# Reading a nanobody interface on a bacterial divalent cation tolerance protein

The target is a divalent cation tolerance protein from bacteria, and the binder is a 124-residue nanobody.

Target sequence: MTDTLIVLTNLPDAATADALAARLVEARLVACVNILAPCRSVYRWQGAVERAEEIPLLMKTTAERYPALEAAIREQHPYELPEIVAVPVMRGLPAYLDWVAAETALAPTDGAPPPSAK

Starting nanobody: QVQLQESGGGLVQAGGSLRLSCAASGRTDSIWFMGWFRQAPGKEREFVAAVNLRSDSTYYADSVKGRFTISRDNAKNTVFLQMNSLKPEDTAVYYCAGAEKIPRSPRSDRYDYWGKGTQVTVSS

This is the structural model for those sequences.
């Protein structure tokens, strides 16, 4: 078990997804966001089955940053009850996992090395 | 406390056009979505169009795509519905709605604020 999390949320349109993804990366709350293809959602809300088209976000962050990430998503999300769920990363390429940790650390004070973003 | 006031309804011949307006007043800063719903006599209220006020993304019911356009004037907290190529089937009371948050879809009628409605009648 690593300290890395994959975090999922859904948004109602691509422009909202783009804006949220950029803000979260800029704030170093996530190392990366994958903005996925639209999905169709079926769910129950207040006694009714409803349908929506949504844009999934797949985010990579750390357990340390998750509480701040969750709070930031809640503040910037148009849903009354946003989907925010985390899945622990069992294994990963060590250099990639190190990169995720580095990019989500609070602003470096000593000129940390630039990431190898491939 | 948000208040919504529709205007621009009326009687028009098939093929004609109308422009509905919805003025929002009160604490409008928190509104994420504004939209239009309609209800014909004896039918369920149905979604027509919506706009995400922060992203400008727009949404349309299939039955109105290509004929109706939703737009807004940020300076006046006003949303418009331009209705072209009107059909008798478009006859309904049109309601403006506003939401601070939505369940997941702006097409759902679970909006927080509703206007009183404006009648649109399309004669053949």
């Amino acid at each position: 078990m690593t300290d890395t999390l994959i975090v999922l949320t859904n948004l109602p349109d691509a422009a909202t997804a783009d804006a949220l993804a950029a803000r979260l990366v800029e704030a170093r709350l996530v190392a990366c966001v994958n903005i996925l293809a639209p999905c169709r959602s079926v769910y129950r809300w207040q006694g009714a089955v409803e349908r929506a088209e949504e844009i999934p976000l797949l985010m990579k962050t750390t357990a340390e940053r998750y509480p701040a990430l969750e709070a930031a998503i809640r503040e910037q999300h148009p849903y009354e009850l946003p989907e925010i769920v985390a899945v622990p990363v069992m294994r990963g390429l060590p250099a990639y996992l190190d990169w995720v940790a580095a990019e989500t650390a609070l602003a470096p004070t000593d000129g940390a090395p630039p990431p190898s973003a491939k | 406390q948000v208040q919504l006031q529709e205007s621009g309804g009326g009687l028009v011949q098939a093929g004609g056009s109308l422009r509905l307006s919805c003025a929002a007043s009160g604490r409008t800063d928190s509104i994420w979505f504004m939209g239009w719903f309609r209800q014909a006599p004896g039918k369920e209220r149905e979604f027509v169009a919506a706009v995400n006020l922060r992203s400008d993304s727009t949404y349309y019911a299939d039955s109105v795509k290509g004929r109706f356009t939703i737009s807004r004037d940020n300076a006046k907290n006003t949303v418009f519905l331009q209705m072209n190529s009107l059909k008798p089937e478009d006859t309904a009371v049109y309601y403006c709605a506003g939401a601070e948050k939505i369940p997941r879809s702006p097409r759902s009628d679970r909006y927080d604020y509703w206007g009183k409605g404006t009648q649109v009648t399309v004669s053949s």

The site includes a target loop running from His77 to Glu80, strands bearing Tyr43, Trp45, Glu50 and Glu54, and a patch around Asp13. Residues are numbered sequentially along each chain, without an antibody numbering scheme.

Nothing here is measured: every structure and outcome comes from a prediction model. Each step makes substitutions in the reference, meaning the best design so far.

## Step 1: F33S and R104L

The binder's Phe33, in CDR1, rests against the target's Pro78. Arg104, in CDR3, lies against the target's Tyr43 and Tyr79, forms salt bridges with Glu54 and Glu83, and hydrogen-bonds to Tyr79 through its backbone.

Under F33S and R104L, predicted binding is far worse, and the model cannot place the nanobody with confidence. Losing an aromatic contact, the salt bridges or both could be responsible. The starting design remains the reference.

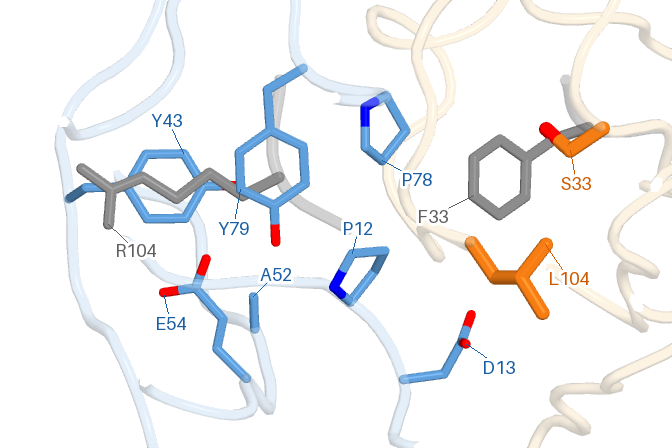
F33S and R104L overlaid on the earlier pose near Tyr43, Glu54, Pro78 and Tyr79, with old side chains gray, new ones orange and target residues blue. Here and below, any dashes link polar atoms that lie close in one sampled model; the description keeps to bonds found in a majority of the models.

## Step 2: P103S

Pro103, in CDR3, sits against the target's Trp45.

The computed result for P103S is tighter binding. Serine keeps that contact and adds a hydrogen bond to the target's Glu50, which proline cannot donate. The binder's Asp112 also no longer lies close to the like-charged target Glu80. Both changes plausibly help, and this variant becomes the reference.

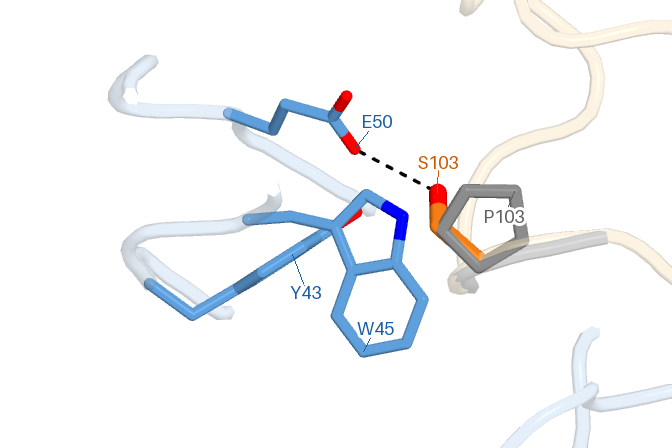
P103S with the target's Tyr43, Trp45 and Glu50.

## Step 3: S108D

Ser108, further along CDR3, also hydrogen-bonds to the target's Glu50.

In the S108D variant, the modelled association is weaker than in the reference. The hydrogen bond gives way to two neighbouring carboxylates, which probably repel each other. Ser108 stays.

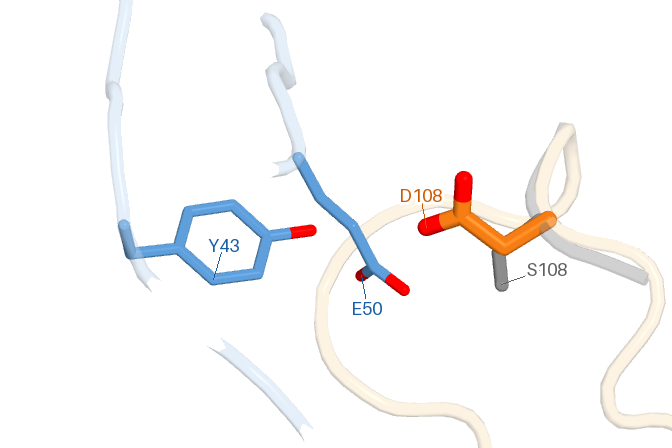
S108D with the target's Tyr43 and Glu50.

## Step 4: S57D

Ser57, in CDR2, touches the target's Asp13 and hydrogen-bonds to it.

With S57D, predicted binding goes down sharply. The new aspartate still touches Asp13, but presents a negative charge where there was a hydrogen-bond donor. This is likely the same problem as in step 3, at a different acid, and Ser57 is kept.

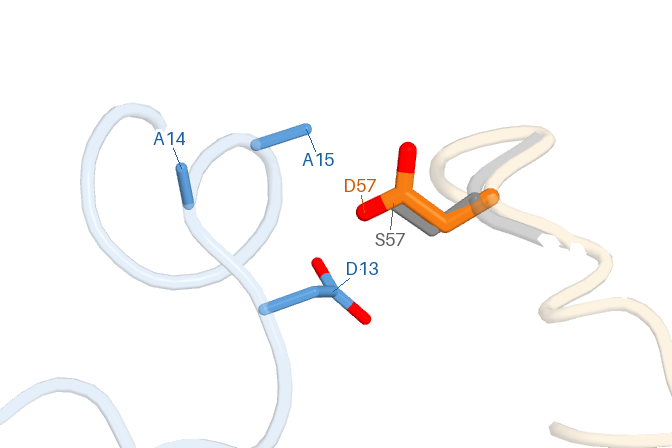
S57D with the target's Asp13, Ala14 and Ala15.

## Step 5: S55R

Ser55, also in CDR2, hydrogen-bonds to the target's Asp13 and touches Ala15.

Modelling S55R suggests essentially unchanged binding. Arginine loses the hydrogen bond and forms no salt bridge in its place, lying instead along the target's Ala15, Thr16 and Ala19. The binder's Tyr59 gains contact with Asp13. These gains may offset the loss, and the reference does not change.

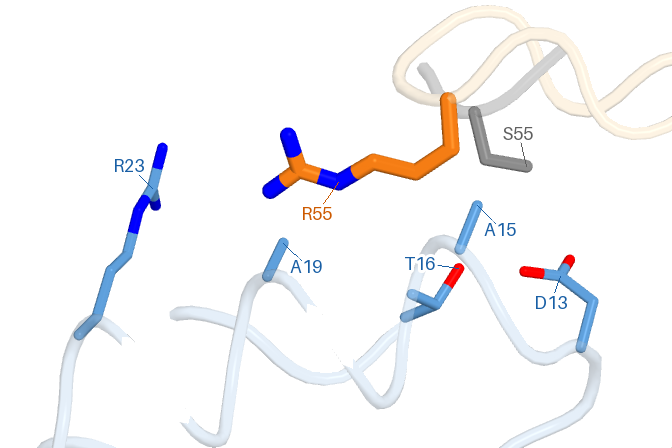
S55R with the target's Asp13, Ala15, Thr16, Ala19 and Arg23.

## Step 6: W32F and S105L

Trp32, in CDR1, covers the target's Gln76, His77 and Pro78. Ser105, in CDR3, touches the target's Ala52.

Under W32F and S105L, binding is predicted to be much worse, and no reliable arrangement of the complex emerges. Phenylalanine may cover too little, or leucine may need too much room, but the pair cannot tell us which. Neither is kept.

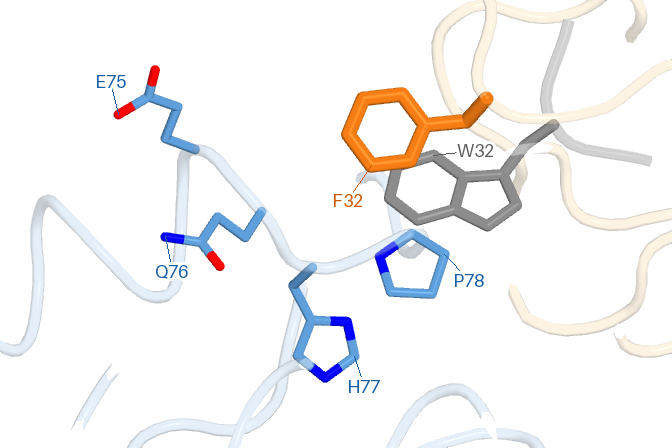
W32F with the target's Glu75, Gln76, His77 and Pro78.

## Step 7: S57F and R104F

Ser57 hydrogen-bonds to the target's Asp13, while Arg104 bridges to Glu54 and Glu83 beside the target's two tyrosines.

The calculation for S57F and R104F gives far weaker binding. Phe57 touches Asp13 without a hydrogen bond. Phe104 meets the target's Tyr43, Trp45 and Tyr79 and keeps its backbone bond, but has no salt bridges. Three other hydrogen bonds from binder to target vanish: Ser55 to Asp13, Tyr59 to the Pro12 backbone, and Ser103 to Glu50. Aromatic contact apparently cannot repay so many polar losses, and both substitutions are dropped.

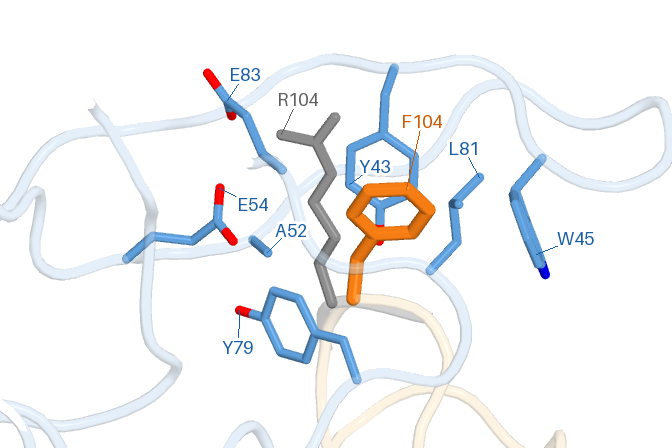
R104F with the target's Tyr43, Trp45, Glu54, Tyr79 and Glu83.

## Step 8: W32L and R104L

Trp32 lies over the target's Gln76 to Pro78, and Arg104 pairs with the target's Glu54 and Glu83.

In the W32L and R104L variant, predicted binding is far weaker than in the reference, and the nanobody's position is uncertain. Leucine has neither tryptophan's broad face nor arginine's charge, so either substitution could be at fault. The reference stands.

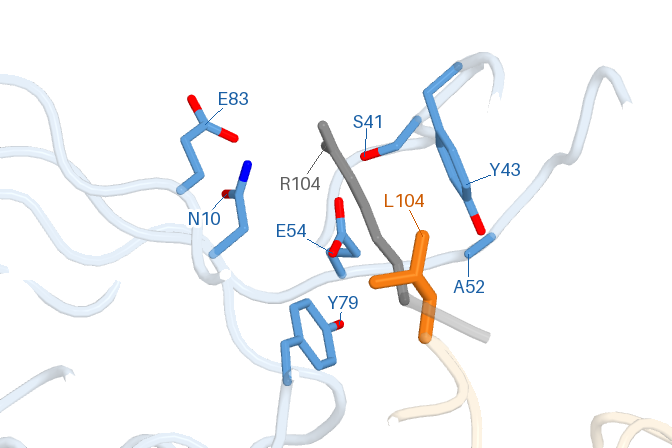
R104L with the target's Tyr43, Glu54, Tyr79 and Glu83.

## Step 9: K101R and R110Y

Both positions are in CDR3. Lys101 hydrogen-bonds to the backbone of the target's His77 and runs along Pro78, Tyr79 and Glu80. Arg110 touches the target's Trp45 and Gln46, with a hydrogen bond to Gln46 and a salt bridge to Glu50.

With K101R and R110Y, predicted binding goes up. Arg101 makes the same contacts as lysine. Tyr110 gives up the hydrogen bond and salt bridge, but lies against the target's Trp45, Gln46 and now Glu80. The ring may fit this surface better, or Arg101 may hold the loop more firmly; the credit cannot be divided. Both enter the new reference, alongside Ser103.

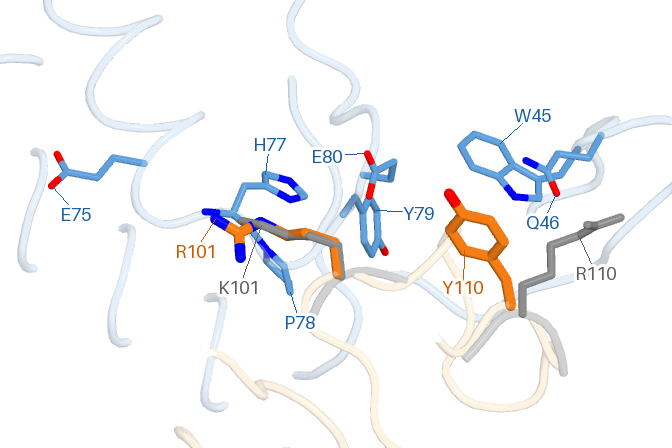
K101R and R110Y with the target's Trp45, Gln46 and His77 to Glu80.

## Step 10: W32N and R104Y

Trp32 supplies broad contact around the target's His77, and Arg104 supplies the salt bridges to the target's Glu54 and Glu83.

Modelling W32N and R104Y suggests much poorer binding, with no trustworthy structure for the complex. Asparagine is small, and tyrosine can donate a hydrogen bond but lacks positive charge. Either shortcoming could matter, and neither substitution is retained.

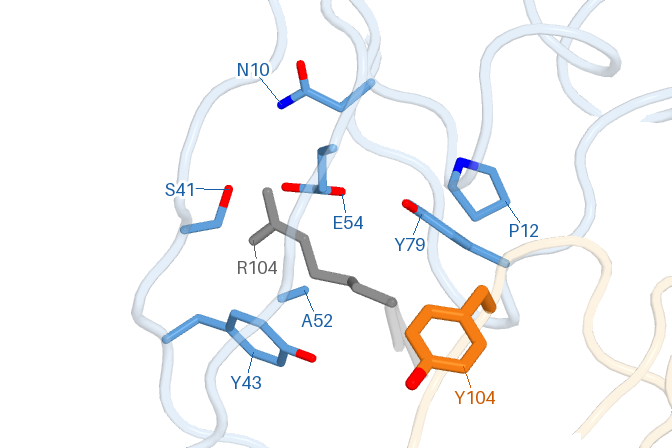
R104Y overlaid on the earlier pose, with the target's Tyr43, Glu54 and Tyr79.

## Step 11: S105E

Ser105 sits against the target's Ala52, on the strand carrying Glu50.

Under S105E, expected binding is far worse, and the model settles on no convincing placement. Glutamate, like the leucine of step 6, may be too large here, and its charge may also suit this acidic region poorly. Ser105 stays.

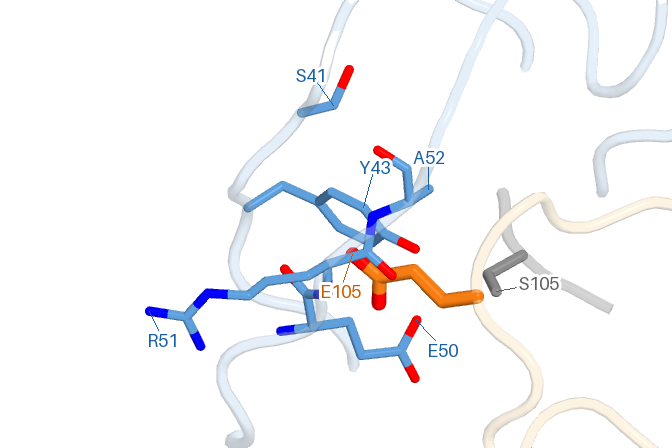
S105E overlaid on the earlier pose, with the target's Tyr43, Glu50, Arg51 and Ala52.

## Step 12: R104F

Arg104, which contacts the target's Tyr43, Tyr79, Glu54 and Glu83, now changes alone.

The computed result for R104F is far weaker binding, without a dependable binding geometry. This isolates Arg104 as important, and it is kept. Leucine, phenylalanine and tyrosine all lack its charge, so lost salt bridges are an explanation that fits every variant here.

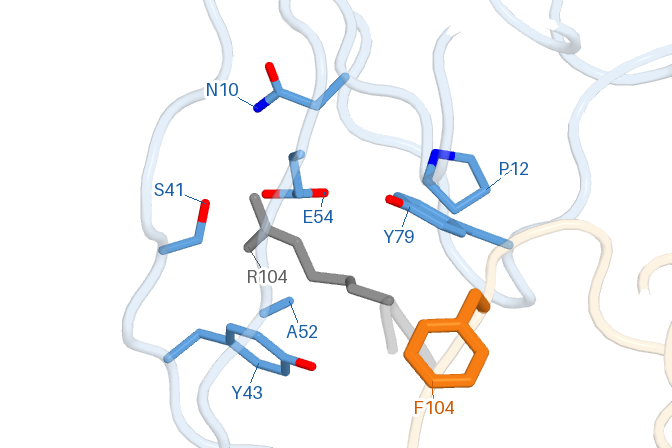
R104F overlaid on the earlier pose, with the target's Tyr43, Ala52, Glu54 and Tyr79.

## Step 13: S103P and Y110R

These substitutions restore two starting residues while leaving Arg101. Ser103 touches the target's Trp45 and hydrogen-bonds to Glu50, and Tyr110 meets the target's Trp45, Gln46 and Glu80.

In the S103P and Y110R variant, the predicted association is much weaker than in the reference. Both residues still touch Trp45, but Pro103 loses the bond to Glu50. Arg110 hydrogen-bonds to Gln46, yet misses Glu80 and does not recover its former salt bridge. The proline's cost agrees with step 2, though the share due to position 110 is unknown. Ser103 and Tyr110 remain.

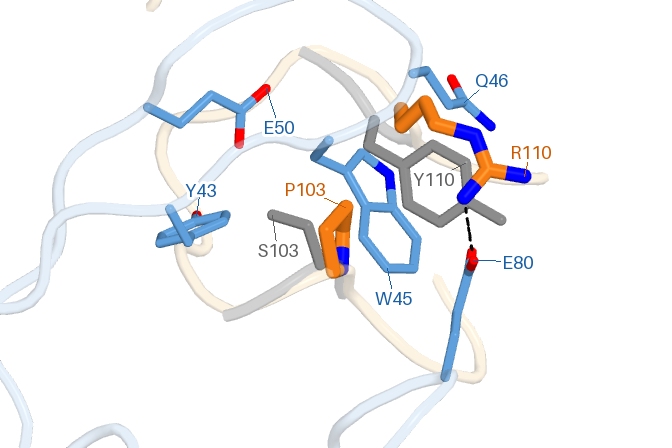
S103P and Y110R with the target's Trp45, Gln46, Glu50 and Glu80.

## Step 14: I102W

Ile102, in CDR3, forms backbone-to-backbone hydrogen bonds with the target's Pro78 and Glu80, and its side chain meets Tyr79.

With I102W, predicted binding drops steeply, and the docking becomes unreliable. Tryptophan has the same backbone groups, so its bulk probably keeps the two chains from coming close enough to pair. Ile102 is retained.

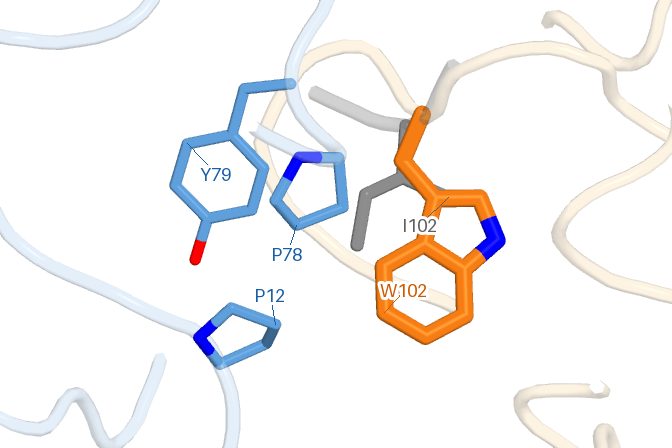
I102W with the target's Pro12, Pro78 and Tyr79.

## Step 15: W32T

Trp32, spanning the target's Gln76, His77 and Pro78, now changes alone.

Modelling W32T suggests far poorer binding, and the complex cannot be confidently assembled. Every replacement tried here is smaller than tryptophan, which points to a need for its broad ring, although only threonine is tested in isolation. Trp32 stays.

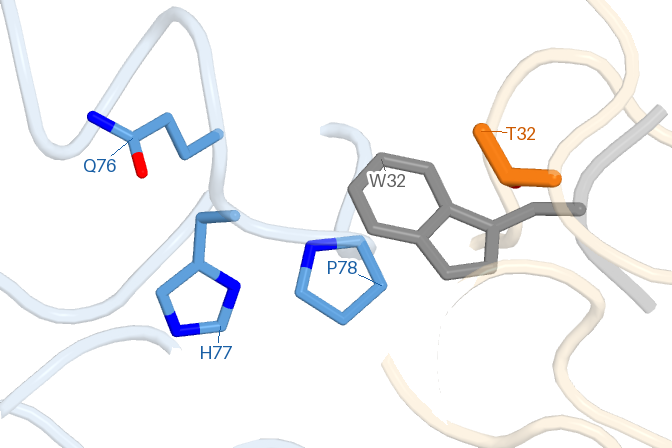
W32T with the target's Gln76, His77 and Pro78.

## Step 16: Y59I and S103E

Tyr59, in CDR2, touches the target's Asp13 and hydrogen-bonds to both it and the Pro12 backbone. Ser103 lies against the target's Trp45 and bonds to Glu50.

Under Y59I and S103E, predicted binding is much worse, with no well-defined binding mode. Isoleucine lacks tyrosine's hydroxyl, and glutamate would put an acid beside Glu50. Either could explain the result, and both are discarded.

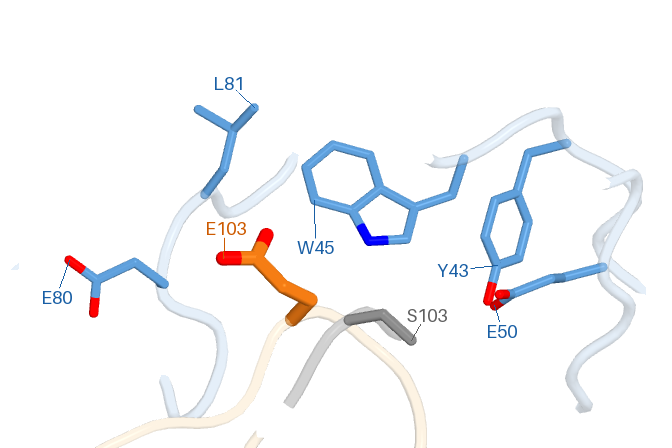
S103E with the target's Tyr43, Trp45, Glu50 and Glu80.

## Step 17: N52I and I102F

Asn52, in CDR2, hydrogen-bonds to the target's Asp13 and Thr16. Ile102 pairs with the target's backbone on either side of Tyr79.

The calculation for N52I and I102F gives far weaker binding and leaves the nanobody's orientation in doubt. An isoleucine side chain cannot make asparagine's hydrogen bonds, and phenylalanine may crowd position 102 as tryptophan seems to. Their effects cannot be separated, and neither is kept.

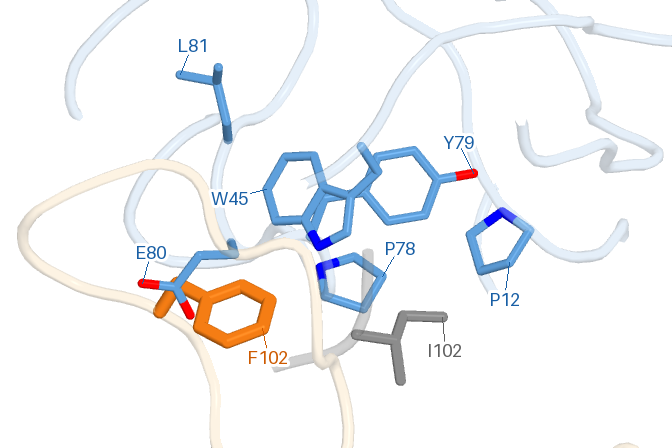
I102F overlaid on the earlier pose, with the target's Trp45, Pro78, Tyr79 and Glu80.

## The final design

The best design is the reference from step 9, carrying K101R, P103S and R110Y. It is predicted to bind far better than the starting nanobody, and its interface is modelled with confidence.

Final nanobody: QVQLQESGGGLVQAGGSLRLSCAASGRTDSIWFMGWFRQAPGKEREFVAAVNLRSDSTYYADSVKGRFTISRDNAKNTVFLQMNSLKPEDTAVYYCAGAERISRSPRSDYYDYWGKGTQVTVSS

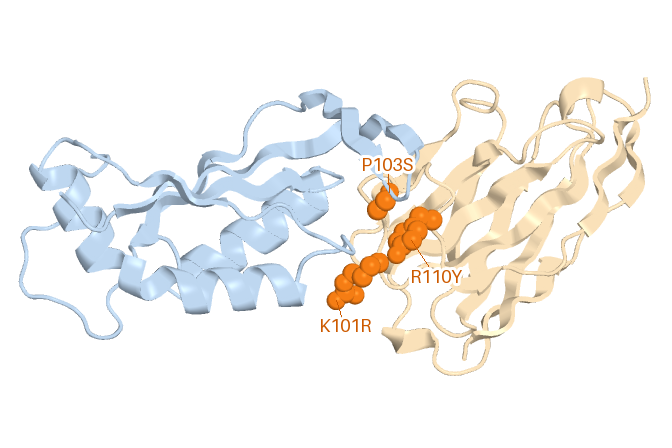
The whole final complex, with the target pale blue, the binder pale orange and the side chains that differ from the start as orange spheres.

## What this target wants from a binder

The predictions favor a binder that holds the target's loop around Pro78 with a broad tryptophan at position 32 and an isoleucine at 102, whose backbone pairs with the loop. They also favor arginine at 104, reaching the target's Glu54 and Glu83. Arg101 and Tyr110 are favored as a pair. The binder's Phe33 adds contact with Pro78, but is never tested alone.

At the target's other acids, the predictions favor neutral hydrogen-bond donors: serines at binder positions 103 and 108 for Glu50, and at 57 for Asp13. The binder's Asn52 and Tyr59 also bond to Asp13, though their individual importance is unresolved. Position 55 tolerates either serine or arginine.

The changes the predictions disfavor are acidic side chains facing the target's acids, larger residues at 102 or 105, smaller ones at 32, and loss of the positive charge at 104.